# Predicted effects of mutations in a 66-residue minibinder against a YqgE/AlgH family protein

## Sequences and binding site

The target was a bacterial protein of the YqgE/AlgH family; the sequence used may represent one domain of it.

Target sequence: MSYASQFIIARPSLQDPNFQQTVILLLQHDPSGAFGLVVNRPLPPQAWTLPFPLYLGGPCKSEGLLMLHGHQEWMDLQSQKEKQIVPGIFIGDEECVKQATQQHAEETTGRFLMMTGYAGWGPGQLESEISQGAWALVKATSENLFEINAEDKWASLLPSIIPQPSDN

Starting binder sequence: RSEARDRIERFGFVFVPLEDFVERVRERFRRRRDDDDDDEEEEEEEEQFLALLLELRAIIYYLYNN

The two are predicted to dock like this:
Amino acid sequence: MSYASQFIIARPSLQDPNFQQTVILLLQHDPSGAFGLVVNRPLPPQAWTLPFPLYLGGPCKSEGLLMLHGHQEWMDLQSQKEKQIVPGIFIGDEECVKQATQQHAEETTGRFLMMTGYAGWGPGQLESEISQGAWALVKATSENLFEINAEDKWASLLPSIIPQPSDN
Amino acid sequence: RSEARDRIERFGFVFVPLEDFVERVRERFRRRRDDDDDDEEEEEEEEQFLALLLELRAIIYYLYNN
Repeated sequence: MSYASQFIIARPSLQDPNFQQTVILLLQHDPSGAFGLVVNRPLPPQAWTLPFPLYLGGPCKSEGLLMLHGHQEWMDLQSQKEKQIVPGIFIGDEECVKQATQQHAEETTGRFLMMTGYAGWGPGQLESEISQGAWALVKATSENLFEINAEDKWASLLPSIIPQPSDN
Repeated sequence: RSEARDRIERFGFVFVPLEDFVERVRERFRRRRDDDDDDEEEEEEEEQFLALLLELRAIIYYLYNN
């Protein structure tokens, strides 16, 4: 079973500083392991002069820039198919980075995350962590990725632990 | 650790290799300036973009070495 293209949400019991209170978009999950991006940890804005936040996508160093965006109009139809994670969420290429950084682009009203770093899991590791109650699974949507502030994302997306009448 | 590195290589198209990206834009900018026949506004935009990429590279380098 693959959990790719879903969010995993760190449950409160997860105390690892690398992952506590994280929302992670899974890009790959198969028998060889998993690969994901933390989408709610921007670097503090006072440390640089960038026109957008830079996100820490996880504890593993990447050699490049990672981009998630919701601007299908930045891409041709073939690229849209190849780079789509779910409807409205795409992996960006160099042209997408350029589009997002242009001062005069009126459609750059947000809806992108510029990132470095990633999270990785070895074979069976993510499944074990889920079975131990470390992560909740939540559908990934463009609204949940781009329209909830980073600081609110974890609490907004974490499934309720308050009993509902139908839950007993 | 090495498993994480292997996975990132499998997803090479997920990452924009920042060092290569900077060099491609720098070369494109240098050629446009040498030709000197085109839109000055477009040249200024490329210069600003290159400056942004250099800032990103510096920040990422700092993060990985601190």

All structures and outcomes below were computed; the changes in binding are predictions, and none was measured.

The modelled site on the target combined several kinds of surface. Strand residues L27, Q28, F35, L65 and L66 lay beside a loop running from L43 through W48, T49, L50, P51, F52 and L54, giving a largely nonpolar area. The helices supplied charged and polar groups, among them K83, E94, K98, T101 and Q102. A further loop contributed K61, S62, E63 and G64.

The binder met this site with three helices and a loop. In the starting model, loop residues F11 to V16 lay against the target's strands, and the backbone of V16 paired with that of L65. Helix 2 placed R24 in a salt bridge with E94. Helix 3 ran along the nonpolar loop through L52, L56 and I59, with Y64 near its end.

Each candidate carried one mutation and was compared with the template, meaning the best design up to that point.

## F21A

The first candidate carried F21A, on helix 2 of the binder. In predicted binding against the template, the advantage went to the variant, which became the new template. F21 had lain against the target's E94 and V97; A21 kept only the E94 contact. Elsewhere, E45 gained contact with Q102 and F49 with E94, while the backbone hydrogen bond from A4 to Y118 was lost. The smaller side chain may have let neighboring residues settle closer, although the contacts do not prove this.

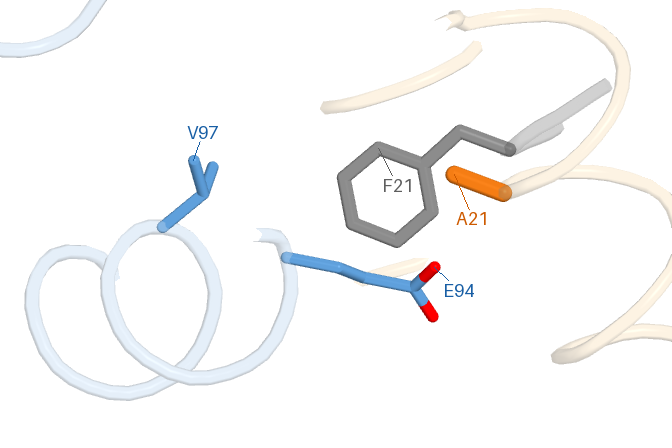
Close-up of F21A with target residues E94 and V97; the old side chain is gray, the new one orange and the target's residues blue. The close-ups each come from a single predicted structure, whose polar contacts are dashed; the description keeps to bonds found in a majority of the models.

## E55F

The next mutation was E55F, on helix 3. When it was introduced, the complex with the target was predicted to be weaker, and the template was kept. The E55 side chain had formed hydrogen bonds to both the backbone and the side chain of T49, and had also touched L50. F55 lay against W48 and L50 but made no hydrogen bond. The added aromatic contact probably did not repay the loss of polar bonding to T49.

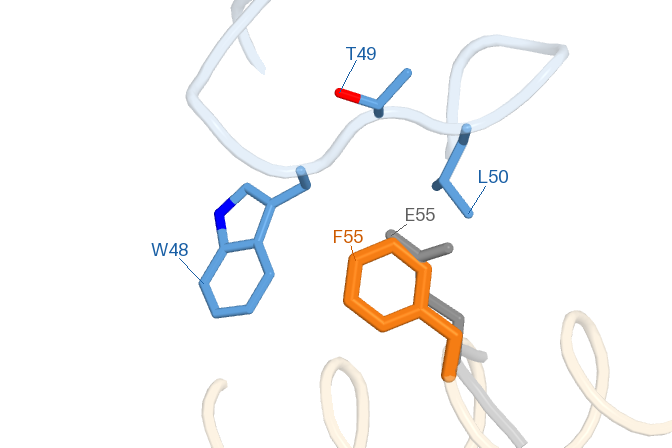
Close-up of E55F with target residues W48, T49 and L50.

## Y64L

This candidate carried Y64L, near the end of helix 3. The mutant was classified, by prediction, as affinity-reducing, and the template stayed in place. The Y64 side chain had formed hydrogen bonds to S62, to T116 and to the backbone of G117. L64 retained the contact with K61 and the backbone hydrogen bond to it, but a leucine side chain cannot form hydrogen bonds, which likely accounts for much of the decline. The binder also shifted in its modelled pose, so other changes may have contributed.

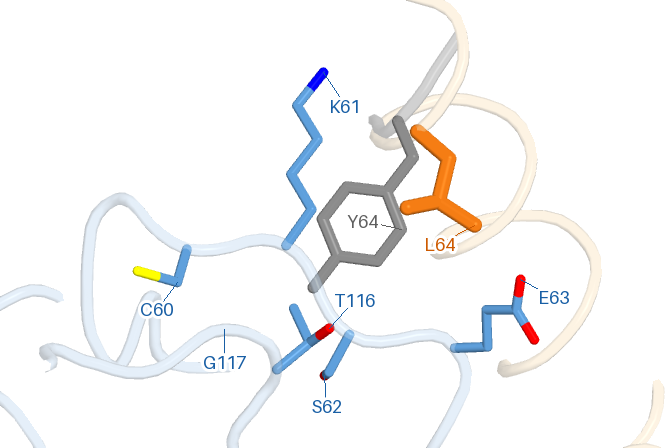
Close-up of Y64L with target residues C60, K61, S62, E63, T116 and G117.

## L63R

L63R changed the residue next to Y64 on helix 3. When it was introduced into the template, predicted binding declined, and the mutation was not carried forward. L63 had made only light contact with the target's L43, L56 and T116. R63 still reached L43 and L56, and Y64 lost a hydrogen bond to the backbone of S62. A positive charge beside two leucines is a plausible reason for the result, since neither can offer it a polar partner.

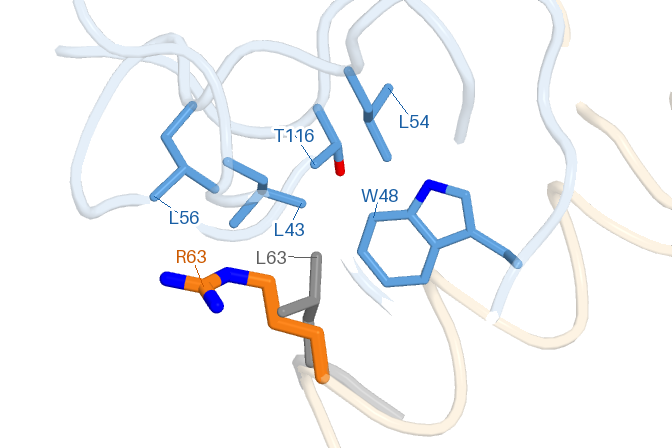
Close-up of L63R with target residues L43, W48, L54, L56 and T116.

## V14Y

A change was made to the binder loop: V14Y. The predicted outcome for binding was an improvement, and the variant became the new template. V14 had touched L27, F35 and L66 on the target. Y14 kept L27 and F35, exchanged L66 for Q28 and I91, and added a hydrogen bond to Q28. Tyrosine probably suited this spot because its aromatic ring could cover nonpolar residues while its hydroxyl served the polar glutamine.

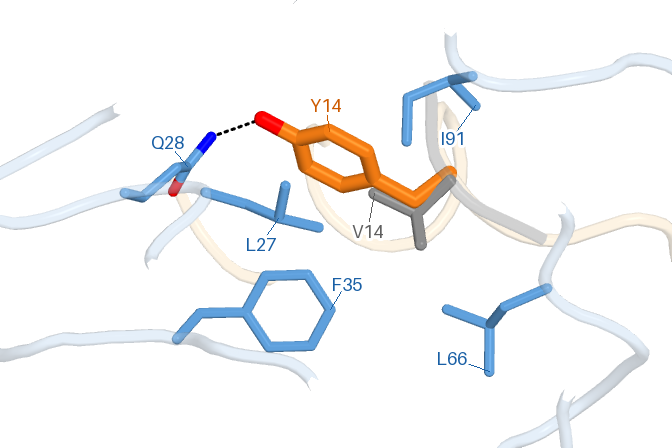
Close-up of V14Y with target residues L27, Q28, F35, L66 and I91.

## F49L

F49L altered a helix 3 residue facing the target's helices. In predicted binding against the template, the advantage went to the template, which was retained. F49 had contacted E94, V97 and K98; L49 kept V97 and K98 but lost E94. The binder's R28 also no longer sat close to the like-charged K98, yet this did not rescue the variant. The loss of aromatic surface is the likeliest explanation.

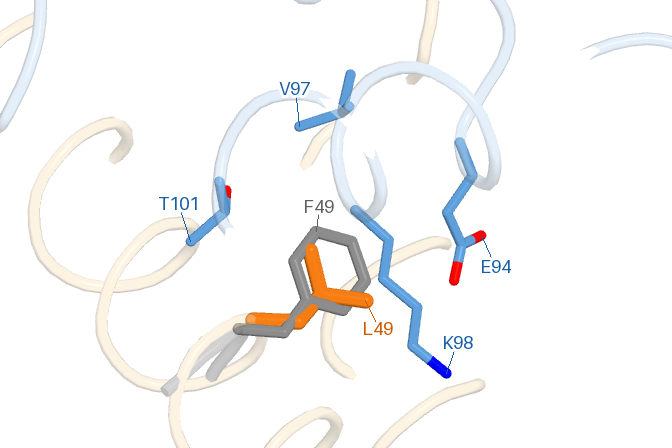
Close-up of F49L with target residues E94, V97, K98 and T101.

## E3W

E3W lay near the start of helix 1, where E3 had no steady contact with the target. When it was introduced, the complex was predicted to be no different in strength, so the template was unchanged. W3 reached S32, G33 and A34 on the target, and E55 gained a contact with W48 and a hydrogen bond to the backbone of T49. The contacts do not explain why these additions brought no predicted benefit.

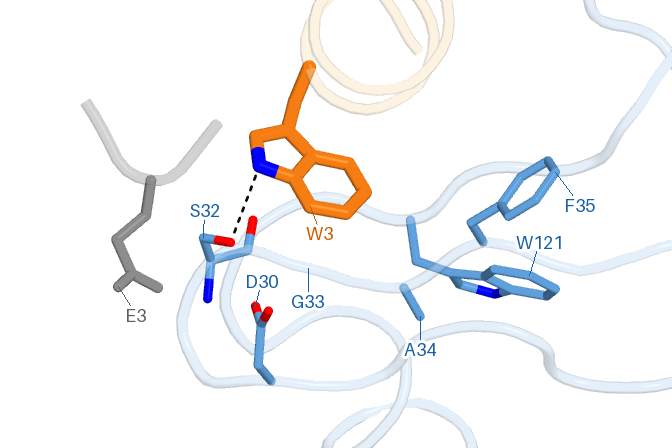
Close-up of E3W with target residues D30, S32, G33, A34, F35 and W121, the template binder laid onto the variant's pose.

## F49M

F49M tested another side chain at position 49 of helix 3. The mutant was classified as affinity-reducing in the prediction, and the template was kept. As with leucine, M49 remained against V97 and K98 but lost the E94 contact made by F49. A new hydrogen bond from E45 to Q102 did not offset the decline. Methionine is long and flexible but not aromatic, so the two results together suggest that the phenylalanine ring mattered here.

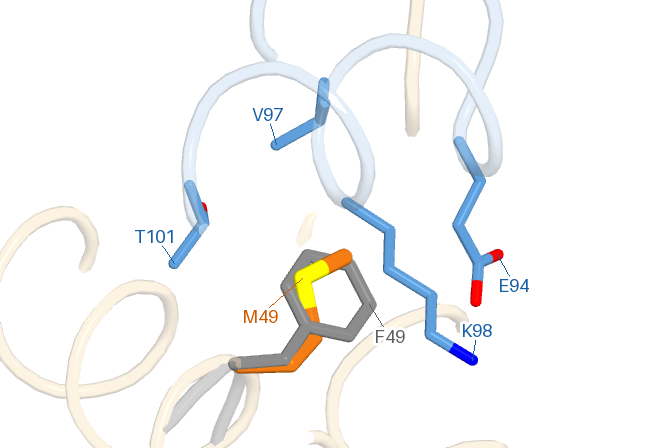
Close-up of F49M with target residues E94, V97, K98 and T101.

## L18A

L18A shortened a side chain at the start of helix 2. When it was introduced into the template, predicted binding declined sharply, and the mutation was rejected. L18 had made only a slight contact with the target's G64. The variant gave no reliable model of the complex, so its contacts could not be compared. Losing nonpolar bulk may have been costly, but such a small contact does not by itself explain so large an effect.

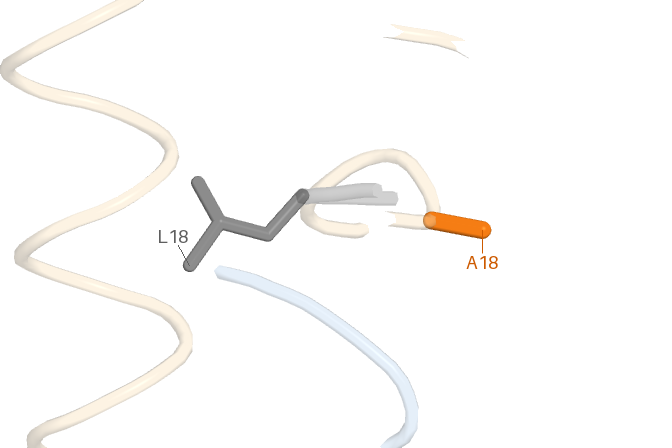
Close-up of L18A, the variant laid onto the template's pose, with no target residue close enough to be drawn.

## L56E

A change was made in the middle of the helix 3 contact surface: L56E. The predicted outcome for binding was a large decline, and the template stood. L56 had lain against three target leucines, L50, L54 and L65. No dependable pose was obtained for E56, so there were no new contacts to interpret. The likely problem was the placement of a negative charge in a nonpolar pocket with no evident partner for it.

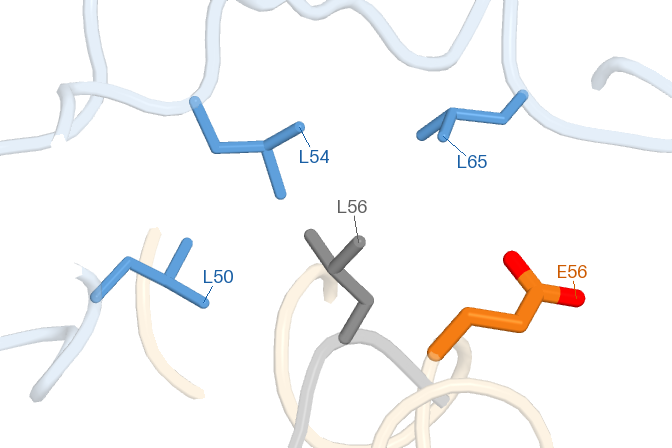
Close-up of L56E with target residues L50, L54 and L65, the variant laid onto the template's pose.

## V16S

V16S affected the binder loop just before helix 2. In predicted binding against the template, the advantage went to the template by a wide margin, and it was retained. The V16 backbone had paired with that of L65, and its side chain had touched D93 and E94. S16 lost all of these, keeping only faint contact with E63 and G64, and F13 lost its backbone hydrogen bond to K83. Serine is smaller and more polar, which may have loosened the loop's hold on the target.

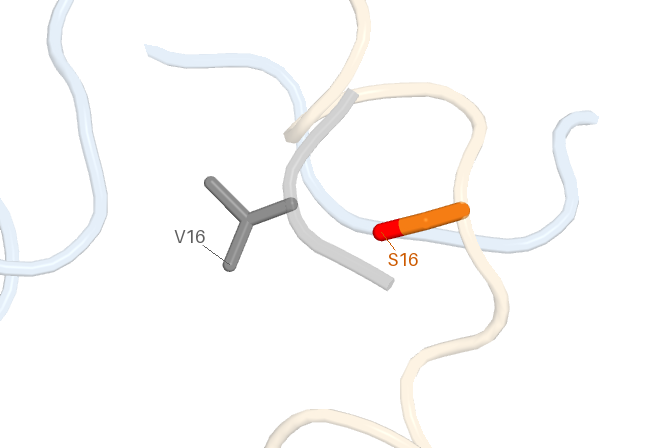
Close-up of V16S, the template binder laid onto the variant's pose, with no target residue close enough to be drawn.

## L52V

L52V made a modest reduction in size on helix 3. When it was introduced, the complex with the target was predicted to be tighter, and the variant became the new template. V52 touched the same target residues as L52: P51, F52 and T101. Elsewhere, V16 gained contact with V97, the backbone of E45 formed a hydrogen bond to Q102, and E55 gained one to the backbone of T49. The smaller side chain may have allowed a better overall fit, but the direct contacts do not show why.

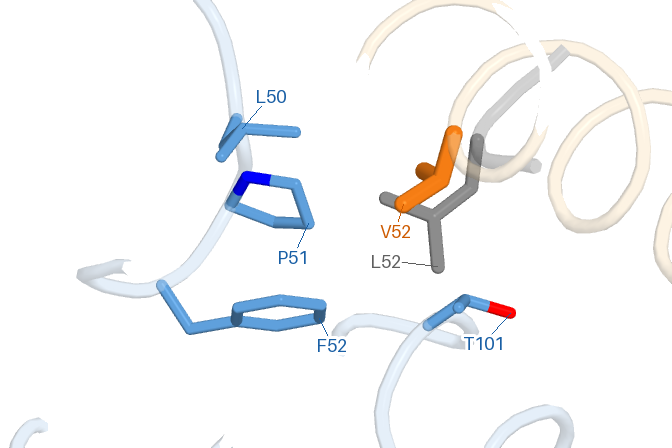
Close-up of L52V with target residues L50, P51, F52 and T101.

## L18A, second test

L18A was tried again, now in the template carrying the mutations at 21, 14 and 52. The mutant was again classified as affinity-reducing, with a large predicted loss, and was set aside. In this template L18 lay against the target's L65, whereas A18 had no steady contact. F13 also lost its contact and backbone hydrogen bond with K83, and Y14 lost L27. The shorter side chain probably gave up nonpolar contact that helped to hold this region in place.

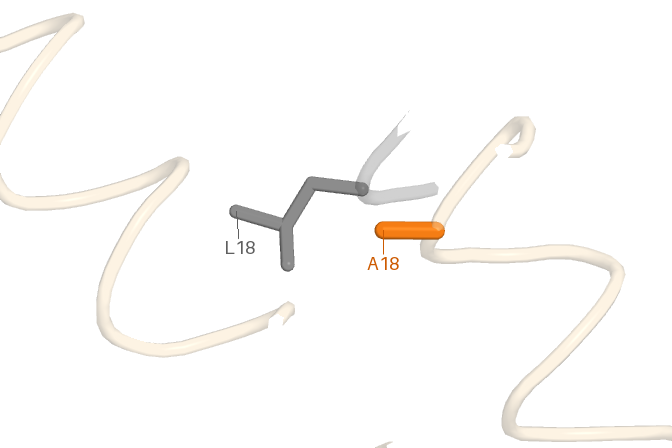
Close-up of L18A in the later template, the template binder laid onto the variant's pose, with no target residue close enough to be drawn.

## F11Y

F11Y added a hydroxyl group to an aromatic loop residue. When it was introduced into the template, predicted binding held steady, and the template was not replaced. F11 had rested on the target's F35; Y11 kept this contact and also touched Q28. On helix 3, the salt bridge between E42 and K98 was lost. Both side chains are aromatic, which may be why the exchange was tolerated.

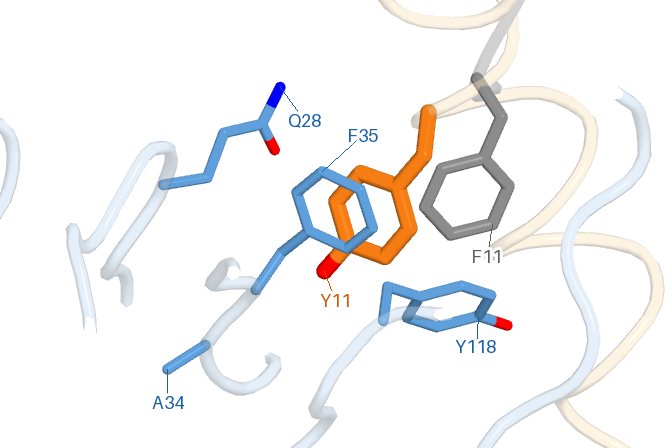
Close-up of F11Y with target residues Q28, A34, F35 and Y118.

## V16I

A change was made to the loop residue that pairs with the target's L65: V16I. The predicted outcome for binding was no change, and the template remained. I16 preserved the backbone pairing and the contacts with D93 and E94, gaining L65 while losing V97. Isoleucine is nonpolar and only slightly larger than valine, which is consistent with a neutral result.

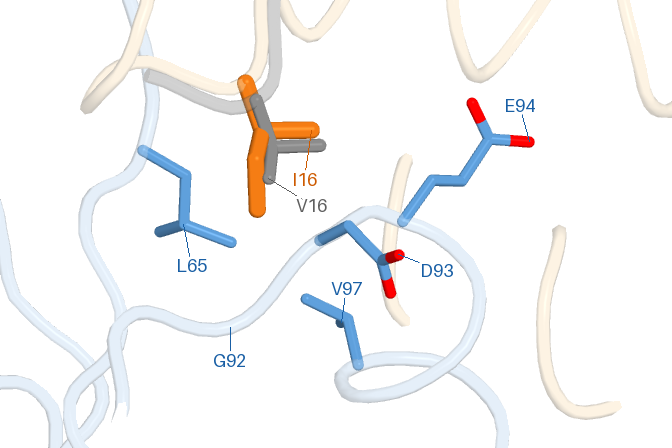
Close-up of V16I with target residues L65, G92, D93, E94 and V97.

## D34E

D34E lay in the acidic stretch of helix 2. In predicted binding against the template, the result was a tie, and the template was kept. Neither D34 nor E34 had a steady contact with the target, although E55 gained contact with W48. The mutation preserved the negative charge at a position away from the interface, so little effect would be expected.

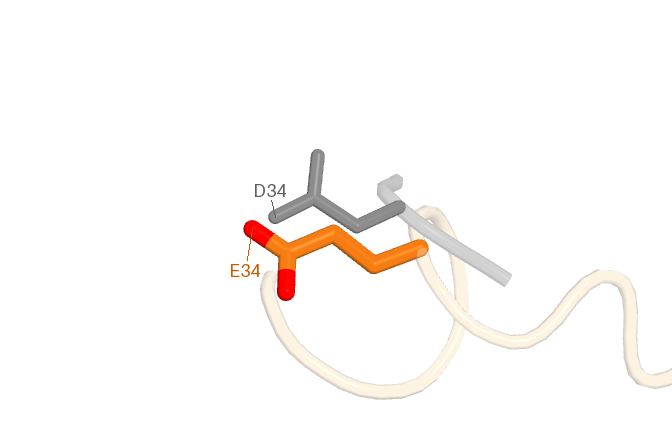
Close-up of D34E, with no target residue close enough to be drawn.

## R24Y

R24Y replaced the helix 2 residue that faced the target's E94. When it was introduced, the complex was predicted to be far weaker, and the mutation was not adopted. R24 had formed a salt bridge with E94; Y24 made only a hydrogen bond to it. The pose shifted, F13 lost its contact and backbone hydrogen bond with K83, and Y14 lost L27. Removing the positive charge opposite E94 was probably an important part of the loss.

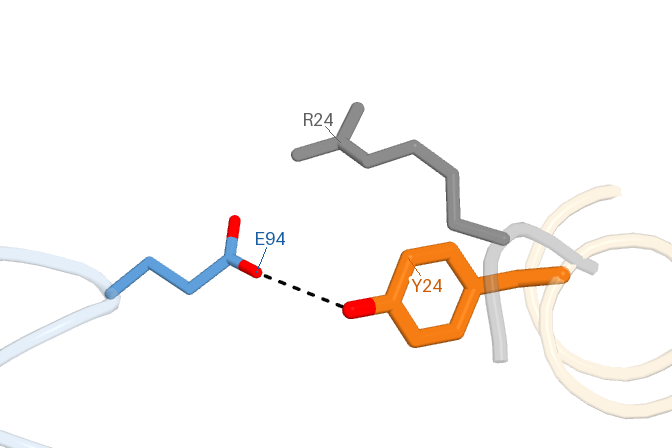
Close-up of R24Y with target residue E94, the template binder laid onto the variant's pose.

## Y14E

Y14E placed an acidic side chain at loop position 14. The mutant was classified, by prediction, as affinity-reducing, and the template was retained. Y14 had contacted L27, Q28, F35 and I91 and formed a hydrogen bond to Q28. E14 gave these up for a salt bridge with K83, while F13 lost its own contacts with K83. One new ionic pair probably did not compensate for the aromatic side chain on a mostly nonpolar patch.

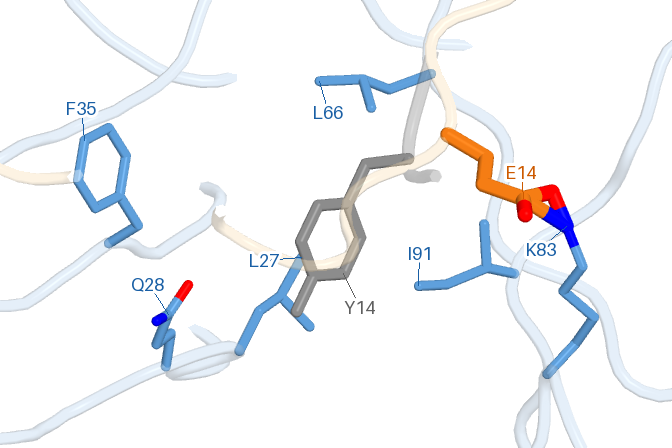
Close-up of Y14E with target residues L27, Q28, F35, L66, K83 and I91.

## L63I

L63I exchanged one nonpolar side chain for another of equal size on helix 3. When it was introduced into the template, predicted binding held steady, and the template was unchanged. Both L63 and I63 lay against the target's L43. The preserved size and nonpolar character plausibly explain the neutral result.

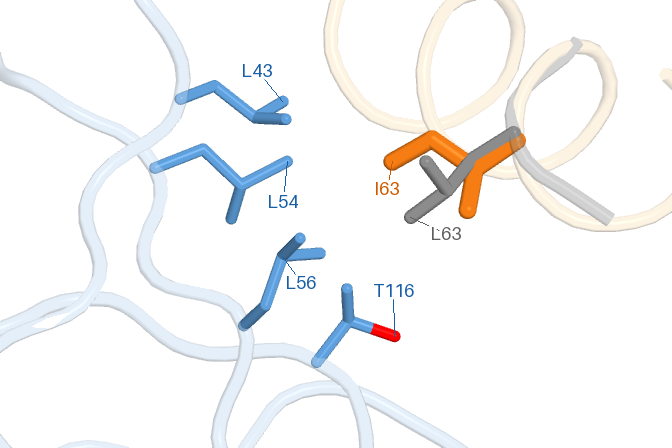
Close-up of L63I with target residues L43, L54, L56 and T116.

## Final design

The best design overall carried F21A, V14Y and L52V. Its predicted binding was far better than that of the starting design, and its modelled interface was confident.

Final binder sequence: RSEARDRIERFGFYFVPLEDAVERVRERFRRRRDDDDDDEEEEEEEEQFLAVLLELRAIIYYLYNN

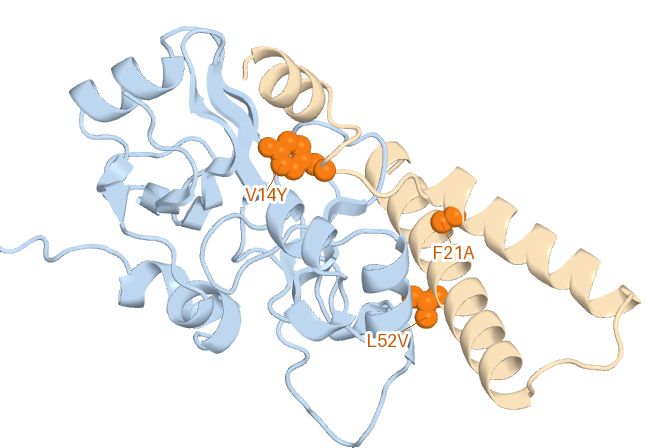
The whole final complex, with the target in pale blue, the binder in pale orange and the side chains that differ from the start shown as orange spheres.

## What this target wants from a binder

The predictions favor a nonpolar, partly aromatic loop against the target's strands. Position 14 was best served by tyrosine, which combined ring contacts with a hydrogen bond to Q28; valine and glutamate both fared worse. Position 11 accepted either phenylalanine or tyrosine. Position 16 needed a nonpolar side chain, valine or isoleucine, and serine there went with the loss of the backbone pairing to L65.

On helix 2, the predictions favor leucine over alanine at 18 and arginine over tyrosine at 24, where a positive charge faces E94. At 21 alanine outperformed phenylalanine, but no intermediate size was tested.

On helix 3, phenylalanine was preferred at 49 over leucine and methionine. Position 52 favored valine over leucine, for reasons the contacts leave unclear. Position 56 called for a nonpolar residue among the target's leucines, and position 63 accepted leucine or isoleucine but not arginine. Glutamate at 55 and tyrosine at 64 appeared to earn their places through hydrogen bonds, to T49 and to the S62, T116 and G117 region respectively.

The changes to avoid are charges set against the leucine-rich surface, and nonpolar replacements for side chains that hydrogen-bond to the target. New contacts alone are a poor guide: tryptophan at position 3 gained several with no predicted benefit.